The site on this DUF35 domain-containing protein from Bacillota poses a mixed chemical problem. Aromatic and aliphatic side chains are interspersed with polar and charged ones, so a binder must cover greasy surface while accommodating groups that need hydrogen-bond partners.

Target sequence: MQKSIIRGYYEDLEQKKLIGKKCRKCGKITFPPTAICEHCGSREIDAFELSGEGELLFVSHSMAPPPNPRFNKIAPYAYGHVRLQEGVFVQGIITGVGIDPESLLEFYQKCPVKVVPDIIEAEGLSILAFKIK

The starting minibinder has three helices, with a proline-rich loop between the second and third.

Starting sequence: QSEPEKIIKSNRRWARAAKPDINPEDRELVLALVPPPPPSPFLSPEEREAFYSFYDAIRELLQ

In silico complex, binder last:
Amino acid sequence: MQKSIIRGYYEDLEQKKLIGKKCRKCGKITFPPTAICEHCGSREIDAFELSGEGELLFVSHSMAPPPNPRFNKIAPYAYGHVRLQEGVFVQGIITGVGIDPESLLEFYQKCPVKVVPDIIEAEGLSILAFKIK
Amino acid sequence: QSEPEKIIKSNRRWARAAKPDINPEDRELVLALVPPPPPSPFLSPEEREAFYSFYDAIRELLQ
């Protein structure tokens, strides 16, 4: 059975690998992974492991309750945009920070701050997250 | 270009490339790529738009 790209992404994440694609034609990175390069449309793209390290650009908090019930048990959570050191923009849950308004405003005002990858579970699925370095 | 503008453009570009990949059976996995973004009073309008841009792109992709 041929495995879908999205299933492969979560399988790699469960193994603590953050996998995107790098284009042989234009050299740019696609994340999350797709069958074609998001930049030029080429199918000549290869699996590429990203560090998950970068800078948190800005942060906010989750709505309660979240629209996707998968996240109900881990809500509330901080959520942010990260620029990975490879130049890719990623968004994810931010762990290890306070979710109260004062804590979130403090981190928002401190951004950019360095982060490293984290992985959390939501209803048995591995979810990409980041923690403050 | 501001970082929020770059993020919005990046998310829209990604969604266009991803659309052919999506099988109906994988919809829940695609939705899980982005926990729903919260509103926050301290975000700028551009930052708020950036937060919603990936979520909106995913929802449109799955229509």
């Amino acid at each position: 059975m041929q495995k879908s790209i999205i299933r492969g992404y979560y399988e790699d994440l469960e193994q603590k690998k953050l996998i995107g694609k790098k284009c042989r034609k234009c050299g740019k990175i696609t994340f999350p992974p797709t069958a074609i390069c998001e930049h030029c449309g080429s199918r000549e793209i290869d699996a590429f492991e990203l560090s998950g390290e970068g800078e948190l650009l800005f942060v906010s908090h989750s709505m309660a309750p979240p629209p996707n019930p998968r996240f109900n048990k881990i809500a509330p959570y901080a959520y942010g945009h990260v620029r990975l050191q490879e130049g890719v923009f990623v968004q994810g849950i931010i762990t290890g920070v306070g979710i109260d308004p004062e804590s979130l405003l403090e981190f928002y005002q401190k951004c950019p701050v360095k982060v490293v990858p984290d992985i959390i579970e939501a209803e048995g699925l591995s979810i990409l997250a980041f923690k403050i370095k | 270009q501001s970082e929020p503008e770059k993020i919005i453009k990046s998310n829209r570009r990604w969604a266009r490339a991803a659309k052919p990949d999506i099988n109906p059976e994988d919809r829940e996995l695609v939705l899980a790529l982005v926990p729903p973004p919260p509103p926050s009073p301290f975000l700028s309008p551009e930052e708020r738009e950036a937060f919603y841009s990936f979520y909106d792109a995913i929802r449109e992709l799955l229509q």

All structures and binding changes here are computed from modelled interfaces, not measured. Each candidate edits the working design, the best binder so far, and is compared with it.

## Candidate 1: E28→Q

E28, in binder helix 2, forms a salt bridge with target R70. After E28→Q, predicted affinity holds. Q28 has no lasting contact, suggesting that the bridge is dispensable. The edit is not kept.

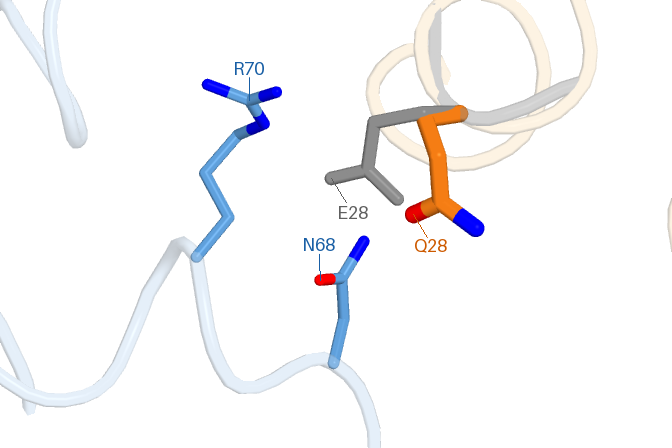
E28→Q beside target N68 and R70, with the old side chain gray, the new one orange and target residues blue. Dashes in these pictures mark polar contacts in a single prediction; the text follows the consensus of the predictions, so the two can differ.

## Candidate 2: E25→A

E25, also in helix 2, only grazes target R7. E25→A is predicted to be neutral for binding and is set aside. Alanine grazes the same residue, so the acid probably contributes little.

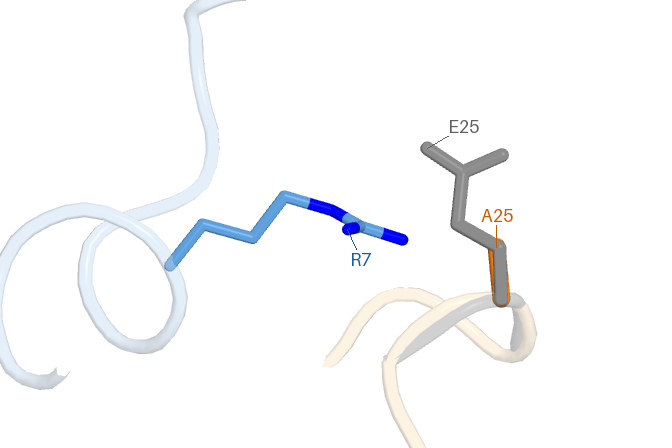
E25→A beside target R7.

## Candidate 3: F42→G

Binder loop residue F42 rests against target L104, L105 and Y108. F42→G may leave the binder equally potent, by prediction, and is not kept. Glycine retains just a faint contact with Y108, so this hydrophobic packing seems to matter less than its appearance suggests.

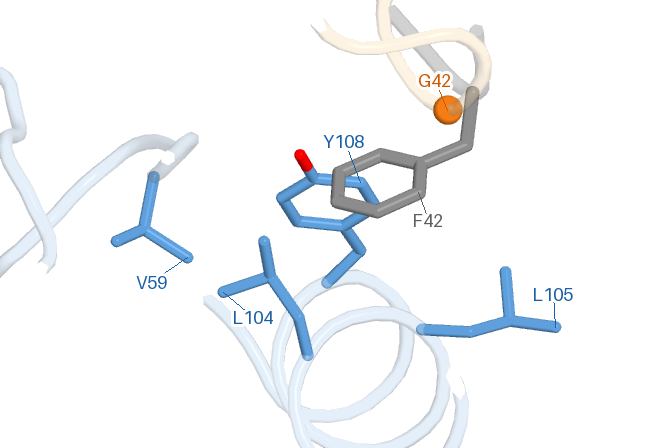
F42→G with target V59, L104, L105 and Y108.

## Candidate 4: F51→D

F51, in helix 3, lies across target F58, V59, S60, Y79, G80 and H81. The predicted effect of F51→D is favorable, and it enters the working design.

Aspartate hydrogen-bonds to target S60 and H81 while still touching Y79. Elsewhere, binder N11 gains a hydrogen bond to target Q91. This partly polar patch of strand may suit a polar side chain better than a phenyl ring.

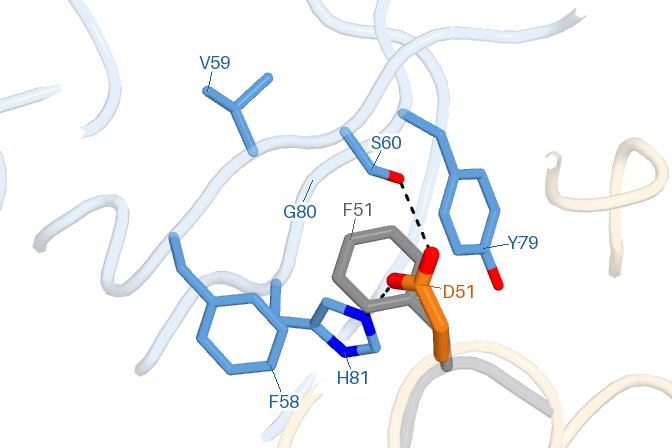
F51→D with target F58, S60, Y79 and H81.

## Candidate 5: F42→H and F54→L

F42 now touches target S60, L104, L105 and Y108, while F54 in helix 3 meets target Q91. With F42→H and F54→L, modelled affinity is about the same, and neither is kept. H42 packs only against L105, and L54 hardly reaches Q91. Neither phenylalanine appears essential.

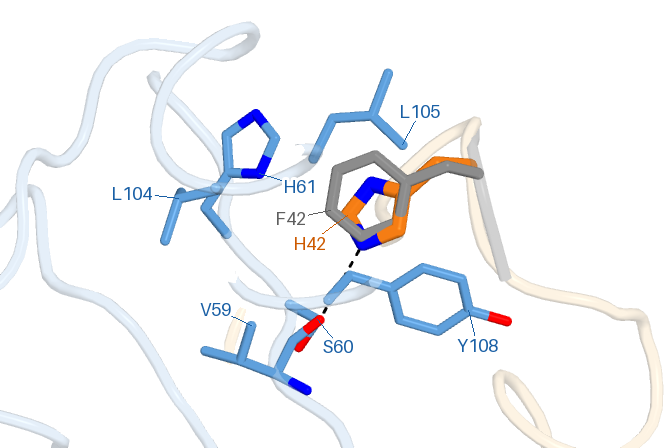
F42→H with target S60, L104, L105 and Y108.

## Candidate 6: A32→V and Y55→L

A32 in helix 2 skims target Y10, R70, F71, L125 and I127, and Y55 in helix 3 skims target P67. Together, A32→V and Y55→L are predicted to be detrimental, so both are dropped. V32 presses against R70 and F71, while L55 has no stable contact. Crowding at 32 or the loss of tyrosine could be responsible.

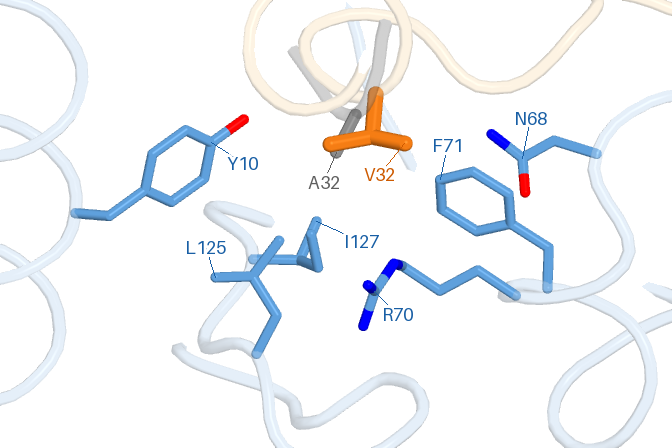
A32→V with target Y10, R70, F71, L125 and I127.

## Candidate 7: W14→Y and A17→L

In helix 1, W14 hydrogen-bonds to the backbone of target P32 and packs against P32, T34 and E38. A17 sits against target I36 and E38. W14→Y with A17→L may make the binder less potent, by prediction, and the pair is dropped.

Y14 loses the hydrogen bond and E38, L17 loses I36, and binder R13 parts from target H39. The helix seems to fit this target loop less closely, though neither edit can be singled out.

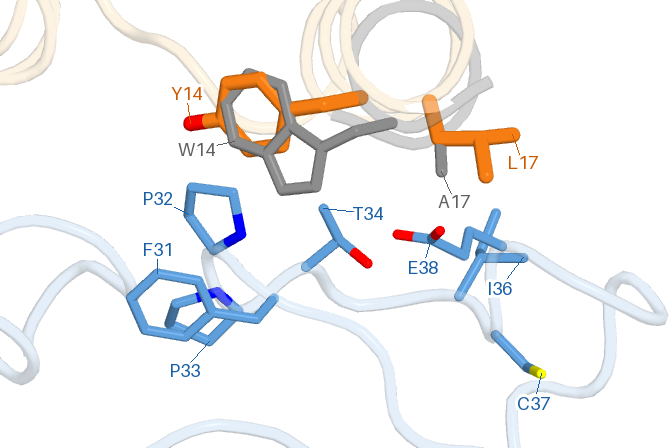
W14→Y and A17→L with target P32, T34, I36 and E38.

## Candidate 8: A32→F and L43→A

A32 lightly touches the target surface around F71, and loop residue L43 packs against target S60 and Y108. The computed effect of A32→F with L43→A is unfavorable, and neither is kept.

F32 contacts target R70, F71, E123, L125 and I127, while A43 scarcely reaches Y108. Both candidates that enlarge position 32 fare worse, hinting at limited room, but each includes a second edit.

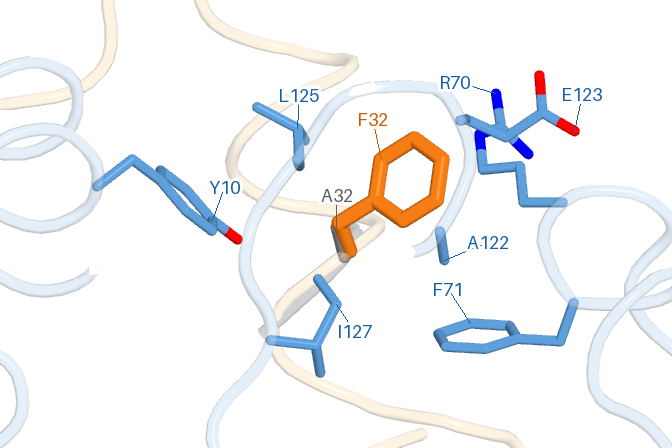
A32→F with target R70, F71, E123, L125 and I127.

## Candidate 9: L29→Q

L29, in helix 2, nestles among target I6, R7, Y10 and L125, and its backbone hydrogen-bonds to Y10. As a result of L29→Q, predicted affinity falls sharply, and the edit is dropped. The binder cannot be placed reliably, so its new contacts are unknown. A polar amide probably suits this largely hydrophobic pocket poorly.

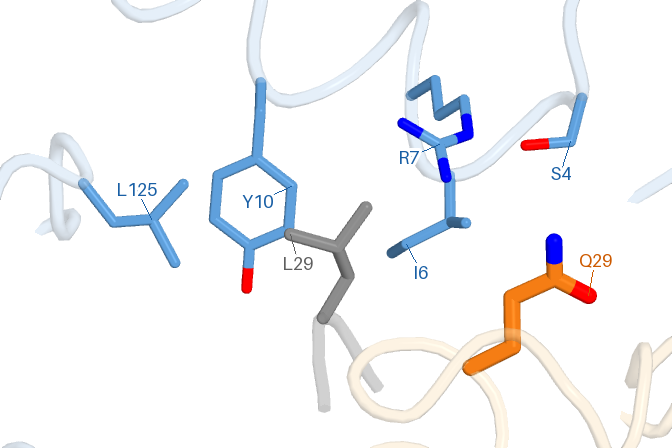
L29→Q laid onto the earlier design's pose, with target I6, R7, Y10 and L125.

## Candidate 10: E47→W

E47, in helix 3, packs against target F58 and Y108 and hydrogen-bonds to Y108. E47→W is expected to be neutral for binding and is not kept. Tryptophan leaves Y108 and lies against target L57, F58 and H81. The new packing may offset the lost hydrogen bond.

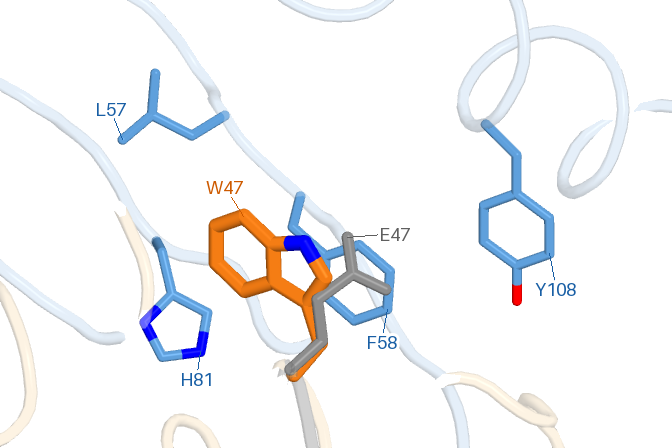
E47→W with target L57, F58, H81 and Y108.

## Candidate 11: D51→H

D51 hydrogen-bonds to target S60 and H81 and touches Y79. D51→H may leave modelled potency unchanged, so aspartate stays.

Histidine keeps only the Y79 contact, while binder P38 gains a backbone hydrogen bond with target S62. Aspartate's hydrogen bonds therefore seem replaceable, and its advantage over phenylalanine may lie in polarity more generally.

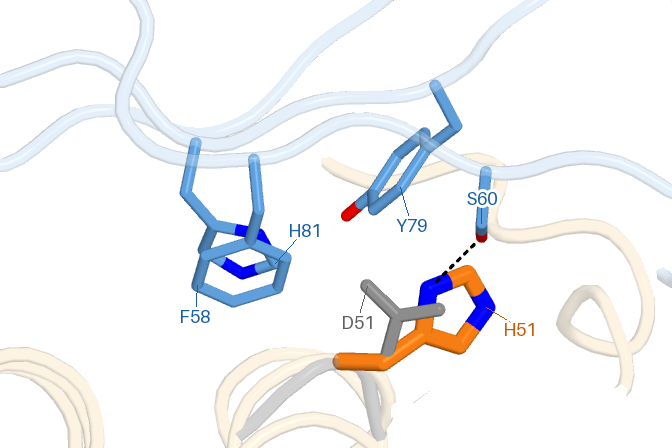
D51→H with target S60, Y79 and H81.

## Candidate 12: E3→K

E3, in helix 1, touches target L57 in the working design. The predicted effect of E3→K is neutral, and it is set aside. Lysine keeps that contact but puts a positive charge near target R83. Its flexibility may soften the repulsion.

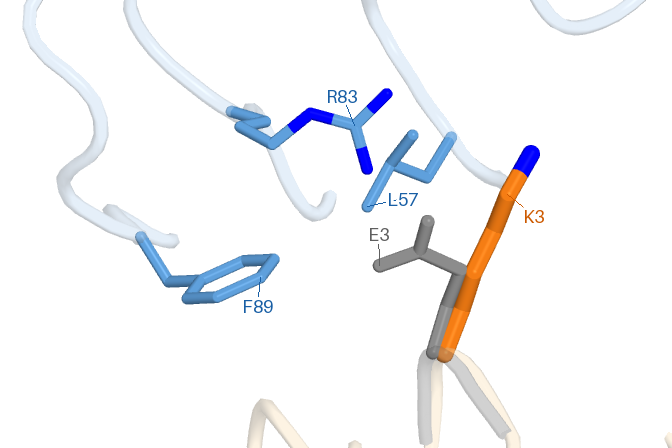
E3→K with target L57, R83 and F89.

## Candidate 13: P36→A

Binder loop residue P36 packs against target P66, P67, N68 and F71, with a backbone hydrogen bond to Y77. With P36→A, predicted affinity increases, and the edit joins the working design.

A36 contacts target Y79 instead. Binder P38 gains a backbone hydrogen bond with target S62 and packs against A64, while binder S10 meets target F89. Removing proline's constraint may let the loop settle more comfortably.

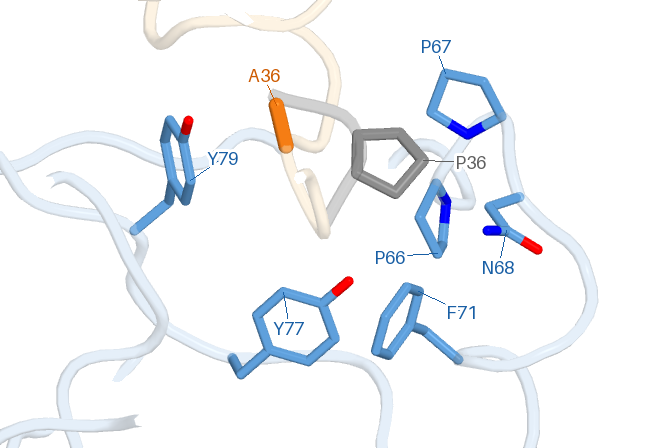
P36→A with target P66, P67, N68, F71, Y77 and Y79.

## Candidate 14: P37→G

The neighboring P37 rests against target H61, Y77 and Y79. P37→G is predicted to be neutral for binding and is not kept. The glycine backbone hydrogen-bonds to Y79, and binder S40 bonds to H61, but binder P38 loses target S62 and A64. Gains and losses may cancel.

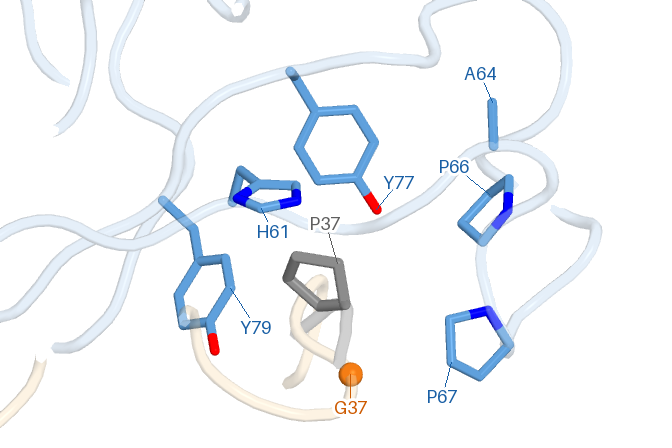
P37→G with target H61, Y77 and Y79.

## Candidate 15: P37→G and Y55→R

P37 has those same partners, and Y55 packs against target P67. Combining P37→G with Y55→R may make the binder more potent, by prediction, and both enter the working design.

The G37 backbone now hydrogen-bonds to target H61, binder P38 meets target M63, and D51 packs against target H81. Since glycine alone is neutral, arginine appears to make the difference, at least alongside it. R55 only brushes H61 and Y79, so its own contacts do not explain the gain.

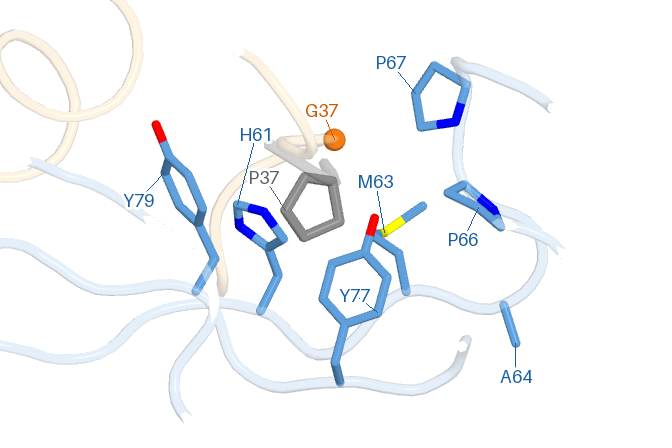
P37→G with target H61, M63, Y77 and Y79.

## Candidate 16: E47→V

E47 still packs against target F58 and Y108 and hydrogen-bonds to the latter. The computed effect of E47→V is unfavorable, so glutamate stays. Valine touches only F58, and the bond between binder N11 and target Q91 disappears. Unlike tryptophan, valine may be too small to compensate for leaving Y108.

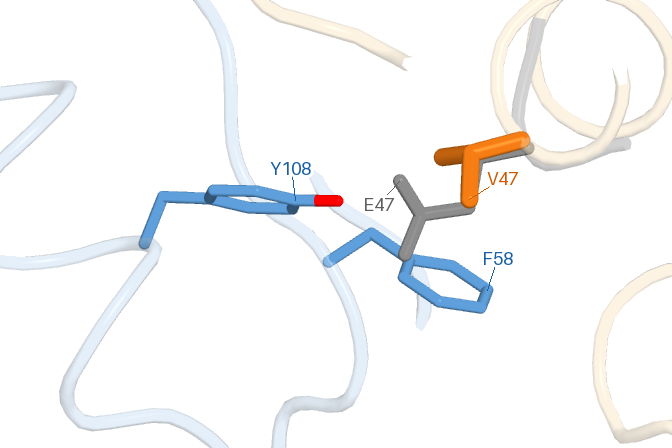
E47→V with target F58 and Y108.

## Candidate 17: L29→F and S40→N

L29 occupies the pocket of target I6, R7, Y10 and L125. Loop residue S40 hydrogen-bonds with target S60 and the H61 backbone. As a result of L29→F and S40→N, predicted affinity drops steeply, and both are discarded.

F29 keeps leucine's partners. N40 retains the S60 bond, trades H61 for the target V59 backbone, and touches L104. These contacts do not explain so large a loss, and an oversized ring or a disturbed loop could be the cause.

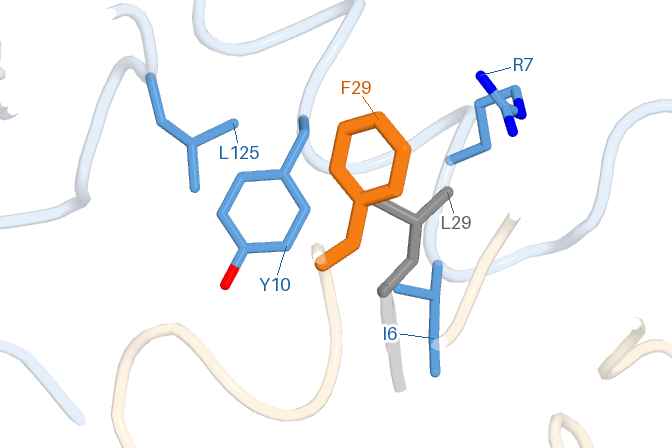
L29→F with target I6, R7, Y10 and L125.

## The resulting design

Candidate 15 is the best overall, carrying P36→A, P37→G, F51→D and Y55→R. Its modelled interface is confident, and it is predicted to bind far better than the start.

Final sequence: QSEPEKIIKSNRRWARAAKPDINPEDRELVLALVPAGPPSPFLSPEEREADYSFRDAIRELLQ

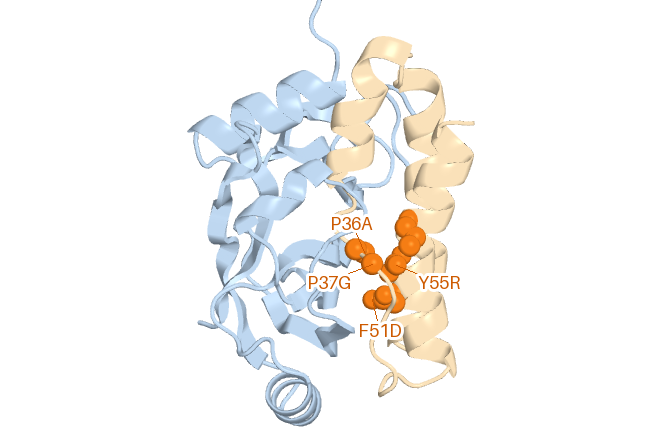
The final complex, with the target pale blue, the binder pale orange and side chains that differ from the start as orange spheres.

## What the target wants

The predictions favor leucine at binder 29, in the pocket formed by target I6, R7, Y10 and L125. They also favor keeping W14 and a small A17 against the target loop from P32 to E38. Along the target's strands, they prefer a polar residue at binder 51 and a side chain at 47 that either bonds to target Y108 or packs broadly. Alanine is favored at 36, as is glycine at 37 when paired with arginine at 55. Binder positions 3, 25, 28, 42 and 54 tolerate the substitutions tried.

The clearest things to avoid are glutamine at 29 and valine at 47. Bulk at 32, phenylalanine at 29 and asparagine at 40 are suspect, though seen only in paired edits. Extra hydrophobic contact alone is a poor guide to predicted binding at this site.